Biochemist: The target is an ImmA/IrrE family metallo-endopeptidase from Bacillaceae.

Target sequence: MPRSIKPQMLEGDSEELKQLLTDWISAIDIPVVFENTGSANGYYHLVDNYIAIHEERSTMQQLKTLVHEYAHHLLHRKNGGEFNTASTDIKESQAESVAFIVMAHYNFDTSKYSFPYVAGWSGDIDIIKKIGTDIVKCSHTIIEKLGAKEESKEVVTA

Starting minibinder: NELSEEEKERLVEEGVQVLLDIYDEMEGWDDEKLKALFPRNLVPLLAELFLRKFGRHSSEEERERMRDRIVRRVRRKIRRMNQ

The predicted pose of the binder on its target:
């Protein structure tokens, strides 16, 4: 029996999740804006160096999108990553992989995540090592950034 | 031109080693969740990327079989490292 394969939006809207989103935005070092991003859940604006997140998505989806777009900032800018000329499919697969790892690290349900299909690519075997190494290093960096902010806790005078 | 069985085995072993080398980058990290997620989700993706380039002369069916071999071997080796 054939099954319908559709992208699923992440669900979750609690005050605890909203506070977590605020904490995570404070922990990263580039601006984040909330707007109507159309059909996209968000984007990383390469030239102006900011993240846009769709204002109407659930908080859980917004958390995942934040990590996904921040991975583009860390990996796919001209001066920040060796794969800034990589194919779009590879870049999206890296960002989705990072988002999966970070969200799973925080014990969120990642069973509904899907990875984009990656067509062929050019390069030698060292490029595969770089693709994978960048994913694990980026994930580790993000987890440490988010953990350092968590330790500082929000203060009323801030 | 199609790869011989020996050439396919060499390609599979090369893919296994590349993926294990990436796993080794996490040596000394105290993030056990990240280490567990690598074989589950990243290894299949990276094996597919590897074979789209280096197994491109094989049929899709052969690449799927080689991919499955790479994934199983990497997962087994990582599991043994963690025992």
């Amino acid at each position: 029996m054939p099954r319908s394969i559709k992208p699923q939006m992440l669900e979750g809207d609690s005050e605890e999740l909203k506070q977590l989103l605020t904490d995570w935005i404070s922990a990263i070092d580039i601006p984040v804006v909330f707007e109507n991003t159309g059909s996209a859940n968000g984007y990383y604006h390469l030239v102006d160096n900011y993240i846009a997140i769709h204002e109407e998505r659930s908080t859980m989806q917004q958390l995942k999108t934040l990590v996904h777009e921040y991975a583009h900032h860390l990996l796919h800018r001209k001066n920040g990553g060796e794969f800034n000329t990589a194919s779009t499919d590879i870049k999206e697969s890296q960002a989705e992989s990072v988002a999966f790892i970070v969200m799973a690290h925080y014990n969120f349900d990642t069973s509904k995540y899907s990875f984009p299909y990656v067509a062929g690519w050019s390069g030698d075997i060292d490029i595969i090592k770089k693709i994978g190494t960048d994913i694990v290093k980026c994930s580790h960096t993000i987890i440490e950034k988010l953990g350092a902010k968590e330790e500082s806790k929000e203060v009323v005078t801030a | 031109n199609e790869l011989s069985e020996e050439e396919k085995e060499r390609l599979v072993e090369e893919g296994v080693q590349v993926l294990l080398d990436i796993y080794d980058e996490m040596e000394g990290w105290d993030d056990e969740k990240l280490k567990a997620l690598f074989p589950r989700n990243l290894v299949p993706l990276l094996a597919e990327l590897f074979l789209r380039k280096f197994g491109r002369h094989s049929s899709e069916e052969e690449r799927e079989r080689m991919r499955d071999r790479i994934v199983r071997r990497v997962r087994r080796k990582i599991r043994r490292m963690n025992q």

Structural biologist: Every structure and binding effect here is a computed prediction, not an experimental measurement.

Biochemist: The first trial is L46F. Leu46, in the binder's second helix, lies against the target's Gly132. Does the variant retain, exceed or fall short of the starting design's predicted binding?

Structural biologist: It retains it, so the starting design remains the parent sequence. The ring reaches the target's Ile135 and Val136, but binder Val18 loses target Ile128, suggesting an even trade.

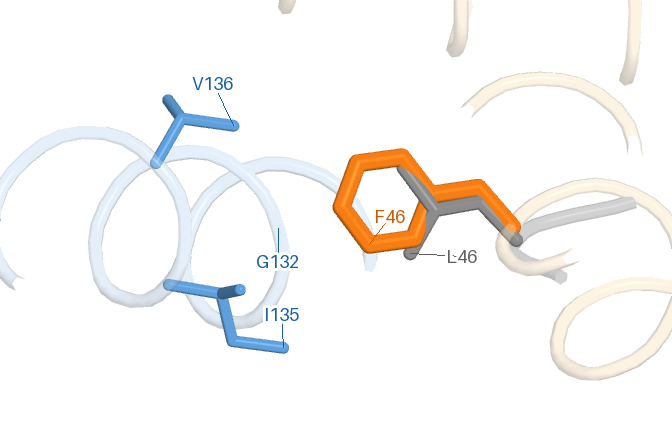
L46F beside target Gly132, Ile135 and Val136, with the old side chain gray, the new one orange and the target's residues blue. Throughout, dashed lines are the polar contacts of just the one model drawn; a bond that most other predictions lack is treated as absent in the text.

Biochemist: In V18A/K53Q, Val18 of the binder's first helix touches target Ile125, Ile128 and Lys129, and Lys53 of the second touches target Trp121. Is the pair deleterious to binding?

Structural biologist: No, it is predicted to be advantageous and becomes the parent sequence. Ala18 keeps Ile125 and Lys129, while Gln53 keeps Trp121 and adds the target's Ser122. A smaller side chain or one less charge may ease the fit, but neither mutation is tested alone.

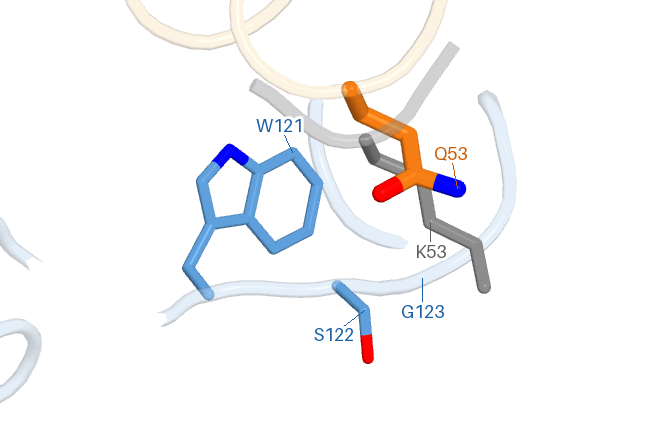
K53Q with target Trp121, Ser122 and Gly123.

Biochemist: Asp31, in the loop between those helices, hydrogen-bonds to the target's His105. Is D31E a stronger binder than the parent sequence?

Structural biologist: No, it is predicted to be far weaker. Glu31 gives up that bond and touches the target's His140 instead, and the binder's second helix loses several contacts. With the charge unchanged, the extra methylene probably misplaces the carboxylate.

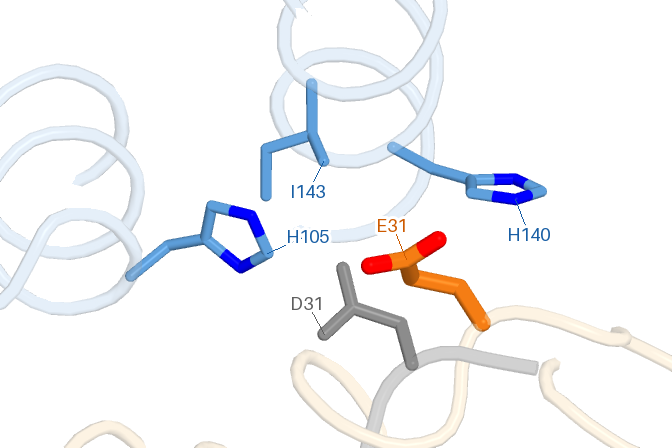
D31E with target His105, His140 and Ile143.

Biochemist: W29Y/D31Q/F54H changes that aspartate too, along with loop residue Trp29, which covers target Val136, Lys137 and His140, and second-helix Phe54, which meets target Asp124 and Ile125. Would it help or hurt?

Structural biologist: It hurts badly in the model. Tyr29 loses His140, Gln31 swaps His105 for His140, and His54 trades its packing for a hydrogen bond to the backbone of target Gly123. The change at 31 echoes D31E, though any of the three could contribute.

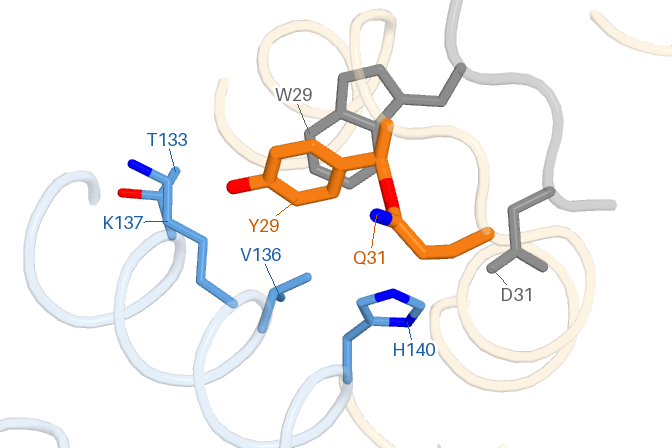
W29Y and D31Q with target Thr133, Val136, Lys137 and His140.

Biochemist: Now E25R/N41Q/L46A. Glu25, in the binder's first helix, touches target Thr133 and forms a salt bridge with Lys137. In the second, Asn41 meets target Phe100 and Leu46 meets Gly132. Is binding up, down or flat?

Structural biologist: Predicted binding is sharply down, and no reliable docking emerges, so I cannot describe new contacts. Arginine facing a lysine and the loss of leucine's bulk are both plausible causes.

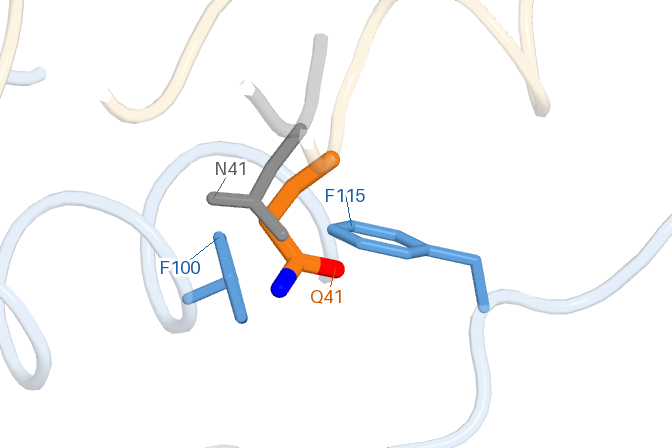
N41Q with target Phe100 and Phe115.

Biochemist: L34H/L45P alters two second-helix leucines, which touch the target's His140 and Phe115 respectively. Can it be regarded as beneficial?

Structural biologist: No, it is predicted to be highly detrimental. His34 keeps His140 and Pro45 meets target Phe100 and Ile101, but the binder shifts, and its Leu37, Leu42 and Leu46 each lose a contact. Proline may distort the helix, although the histidine could share the blame.

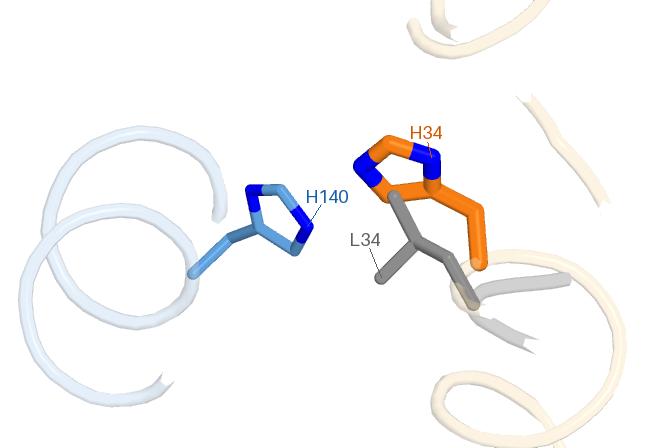
L34H with target His140.

Biochemist: L45I changes only the leucine against target Phe115. Does it retain, exceed or fall short of the parent sequence's binding?

Structural biologist: It exceeds it in the prediction and is carried forward. Ile45 touches both Phe100 and Phe115 of the target, so its branching may fit those rings better. Binder Leu34 and Leu49 gain target Ile143 and Ile90 respectively, though Glu25 loses its salt bridge.

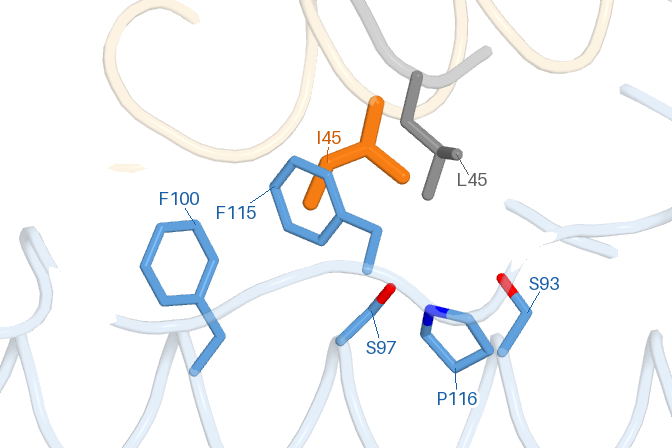
L45I with target Ser93, Ser97, Phe100, Phe115 and Pro116.

Biochemist: In W29F/N41Y/I45Q, the binder's Trp29 covers target Val136, Lys137 and His140, its Asn41 touches Phe100, and its Ile45 touches Phe100 and Phe115. Is this deleterious?

Structural biologist: No, it is predicted to be advantageous, and all three mutations enter the parent sequence. Phe29 keeps the tryptophan's partners, Tyr41 lies against Phe100, Gln45 keeps only Phe115, and the Glu25 salt bridge returns. Tyrosine may give Phe100 a broader surface to rest on, but this trial cannot apportion credit.

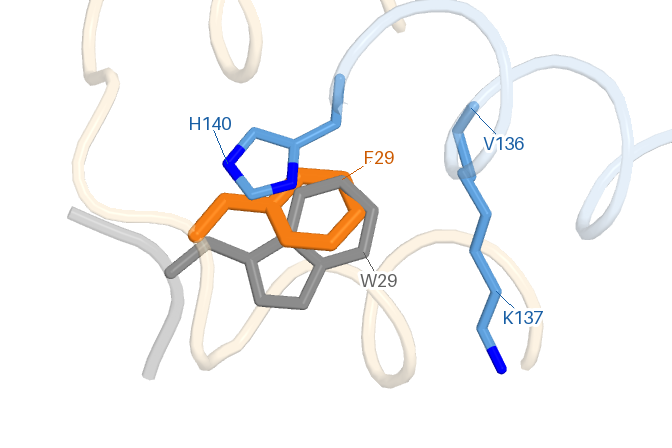
W29F with target Val136, Lys137 and His140.

Biochemist: Leu37, in the binder's second helix, nestles against target Ile101, Ala104 and His105. Is L37R a stronger binder?

Structural biologist: No, the model makes it far weaker. Arg37 replaces that packing with a hydrogen bond to the Ala104 backbone. The binder's Asp31 also loses its bond to His105, and its Lys33 loses one to target Asn107. A long, charged side chain seems ill suited to this largely nonpolar patch.

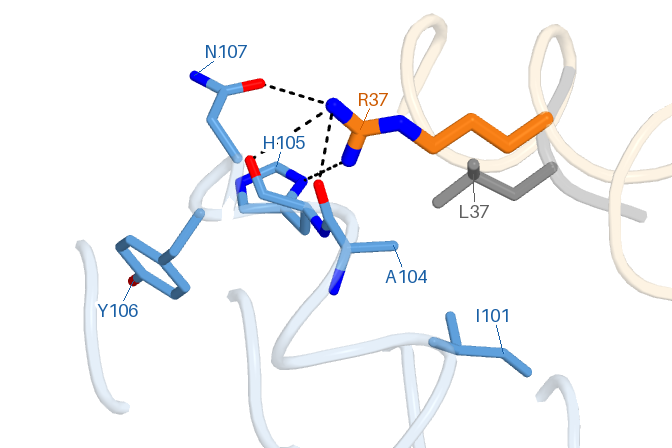
L37R with target Ile101, Ala104, His105 and Asn107.

Biochemist: In M26H/E48I, first-helix Met26 touches target Val136, while second-helix Glu48 has no lasting target contact. Help or hurt?

Structural biologist: It is predicted to hurt greatly. His26 touches Val136 and Lys137, while binder Ile22 loses Val136 and Glu25 loses its salt bridge. The rigid ring may disturb its neighbours. Ile48 stays off the target, but could affect the binder's own fold.

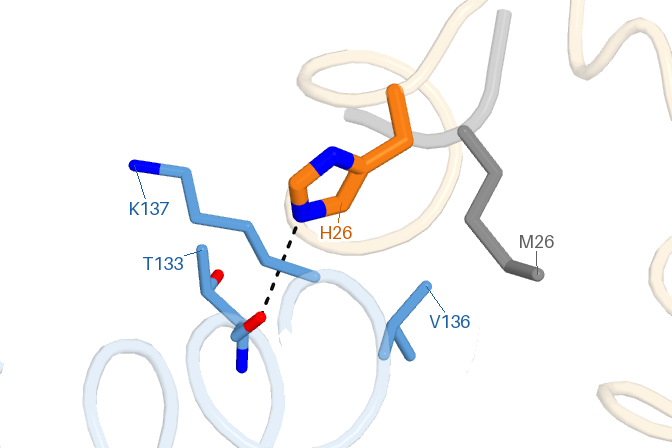
M26H with target Thr133, Val136 and Lys137.

Biochemist: F29W restores tryptophan where the binder's Phe29 covers target Val136, Lys137 and His140. Up, down or flat?

Structural biologist: Flat in the prediction, so Phe29 stays. Both rings touch the same residues, which suggests the earlier triple mutation owed its gain to position 41, position 45 or both.

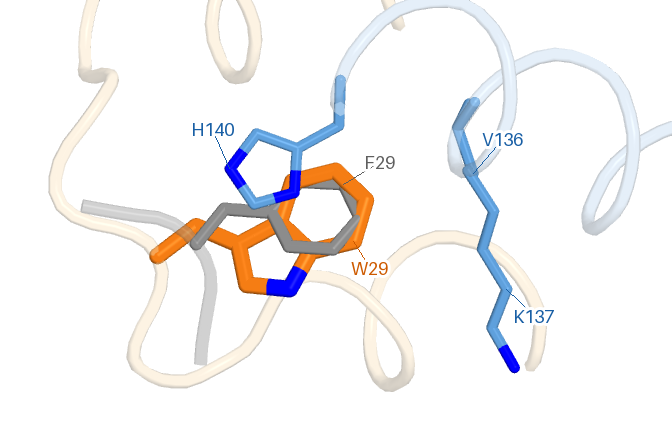
F29W with target Val136, Lys137 and His140.

Biochemist: F29N/D30S/L34M replaces that same phenylalanine, plus loop residue Asp30, which grazes target His140, and Leu34, which contacts target Ser139, His140 and Ile143. Is it beneficial?

Structural biologist: No, it is modelled as very detrimental. Asn29 makes only a hydrogen bond from its backbone to His140, Ser30 still just grazes it, and Met34 turns toward target Ile101 and Val136, keeping Ser139. Losing the packing around His140 at both 29 and 34 may explain it.

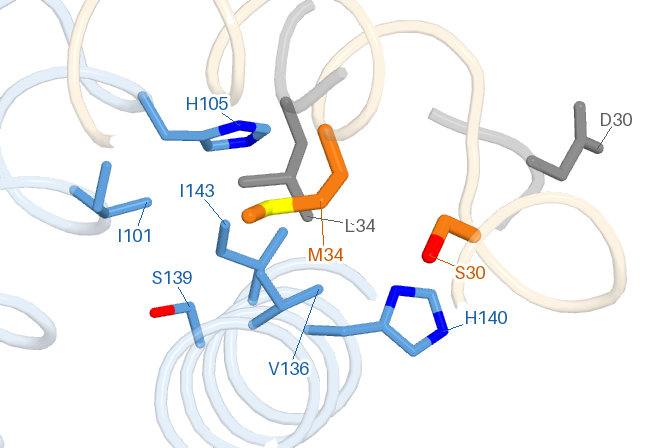
L34M and D30S with target Ile101, Val136, Ser139, His140 and Ile143.

Biochemist: D21E/I22L is in the binder's first helix. Asp21 forms a salt bridge with target Lys129, and Ile22 touches Lys129, Gly132 and Val136. Does it retain, exceed or fall short of the parent sequence's binding?

Structural biologist: It is predicted to fall short. Glu21 keeps the bridge, but Leu22 moves to target Gly132 and Thr133, and binder Glu25 loses its bridge to Lys137. Isoleucine's shape may matter, though the two mutations are not separated.

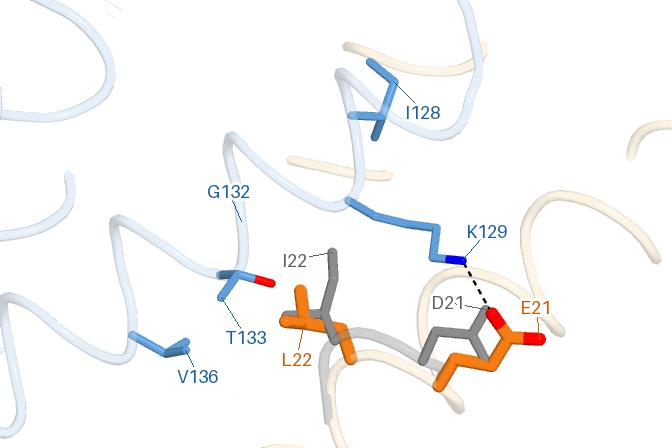
I22L and D21E with target Lys129, Gly132, Thr133 and Val136.

Biochemist: Arg52, in the binder's second helix, lies against target Tyr117 and hydrogen-bonds to it. Is R52M deleterious?

Structural biologist: No, it is predicted to be neutral and is not kept. Met52 touches target Val118 instead, and binder Gln45 gains hydrogen bonds to target Ser93 and Ser97, perhaps offsetting the loss.

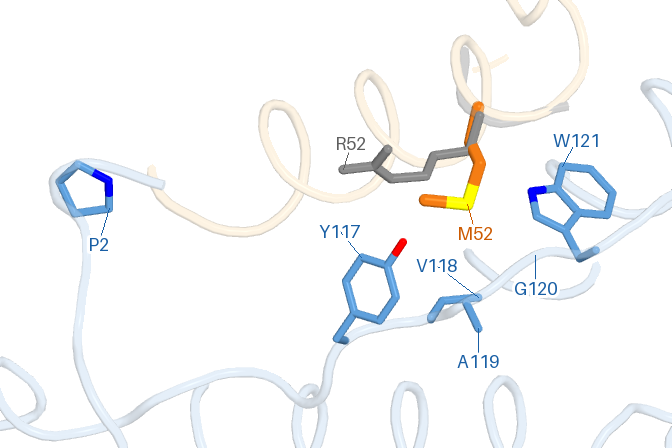
R52M with target Tyr117, Val118 and Trp121.

Biochemist: Next door, the binder's Gln53 touches target Trp121 and Ser122. Is Q53P a stronger binder?

Structural biologist: No, it is equivalent in the model, so Gln53 stays. Pro53 keeps both partners and adds target Gly123, while binder Phe54 loses Asp124 and Ile125. Proline may be tolerable because this position is near the end of the helix.

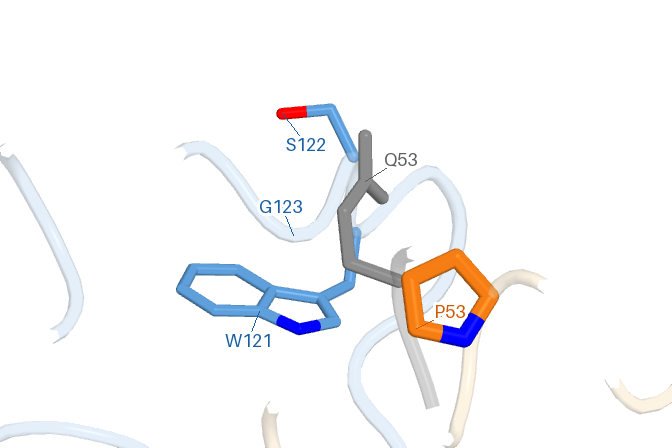
Q53P with target Trp121, Ser122 and Gly123.

Biochemist: In A18G/D21G/L34F, the binder's Ala18 touches target Ile125 and Lys129, its Asp21 pairs with Lys129, and its Leu34 meets Ser139, His140 and Ile143. Help or hurt?

Structural biologist: The prediction is that it hurts. Phe34 adds target Ile101 and Val136, but Gly18 only brushes Lys129 and Gly21 loses the salt bridge. Two glycines may also loosen the first helix, so the phenylalanine's own effect is unclear.

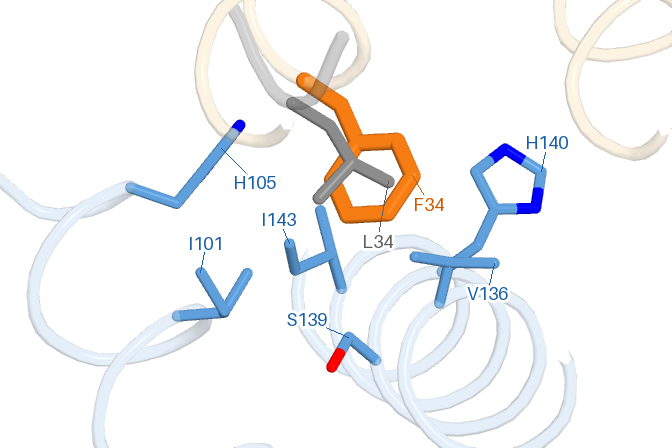
L34F with target Ile101, Val136, Ser139, His140 and Ile143.

Biochemist: For I22N/D31Q/Q53L, the binder's Ile22 touches target Lys129, Gly132 and Val136, its Asp31 bonds to His105, and its Gln53 meets Trp121 and Ser122. Up, down or flat?

Structural biologist: Far down in the prediction. Asn22 and Gln31 make no stable target contact, Leu53 meets target Ile90, Val118 and Trp121, and the binder shifts, breaking Asp21's salt bridge. Losing a hydrophobic anchor and the His105 bond together is a likely cause.

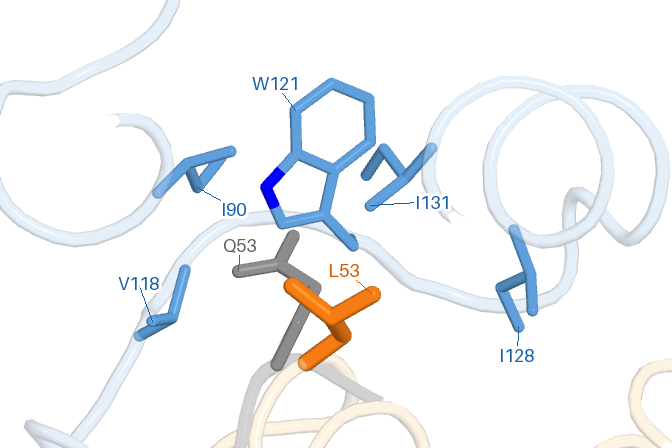
Q53L with target Ile90, Val118, Trp121, Ile128 and Ile131.

Biochemist: Which design is best overall?

Structural biologist: The parent sequence carrying V18A/W29F/N41Y/L45Q/K53Q. It is predicted to bind far better than the starting design, with a confidently modelled interface.

Final sequence: NELSEEEKERLVEEGVQALLDIYDEMEGFDDEKLKALFPRYLVPQLAELFLRQFGRHSSEEERERMRDRIVRRVRRKIRRMNQ

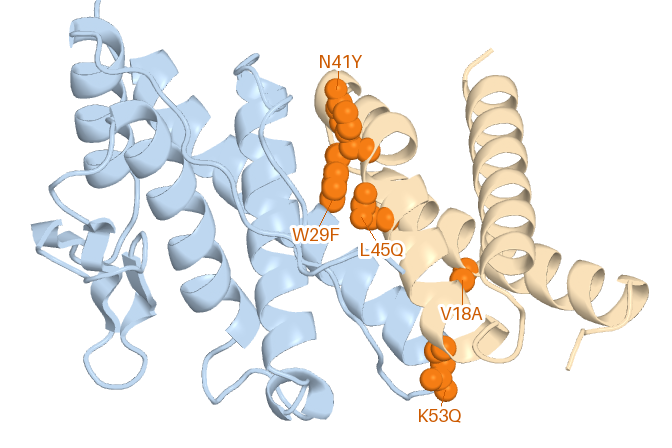
The whole final complex, with the target pale blue, the binder pale orange and side chains that differ from the start as orange spheres.

Biochemist: What does this target want from a binder?

Structural biologist: The predictions favor a hydrophobic core against the target's helices. The binder's Ile22, Met26, Phe38 and Leu46 cover target Gly132 and Val136, its Leu37 and Leu42 meet Ile101, and its Leu49, Phe50 and Phe54 span Trp121 to Ile131. Around target His140, they favor phenylalanine or tryptophan at binder position 29 and leucine at 34. Tyr41 with Gln45 suits the target's Phe100 and Phe115, and Ala18 with Gln53 also does well, although each is supported only in combination.

Among polar contacts, the models favor Asp31 bonded to target His105, with Asp21 and Glu25 facing target Lys129 and Lys137. Binder positions 52 and 53 tolerate some change, and 46 accepts phenylalanine.

The clearest things to avoid are lengthening Asp31 and putting arginine at 37. On the less certain evidence of combined mutations, the predictions also disfavor polar residues at 22 and 26, a small side chain at 29, charge reversal at 25, glycines in the first helix and proline midway along the second.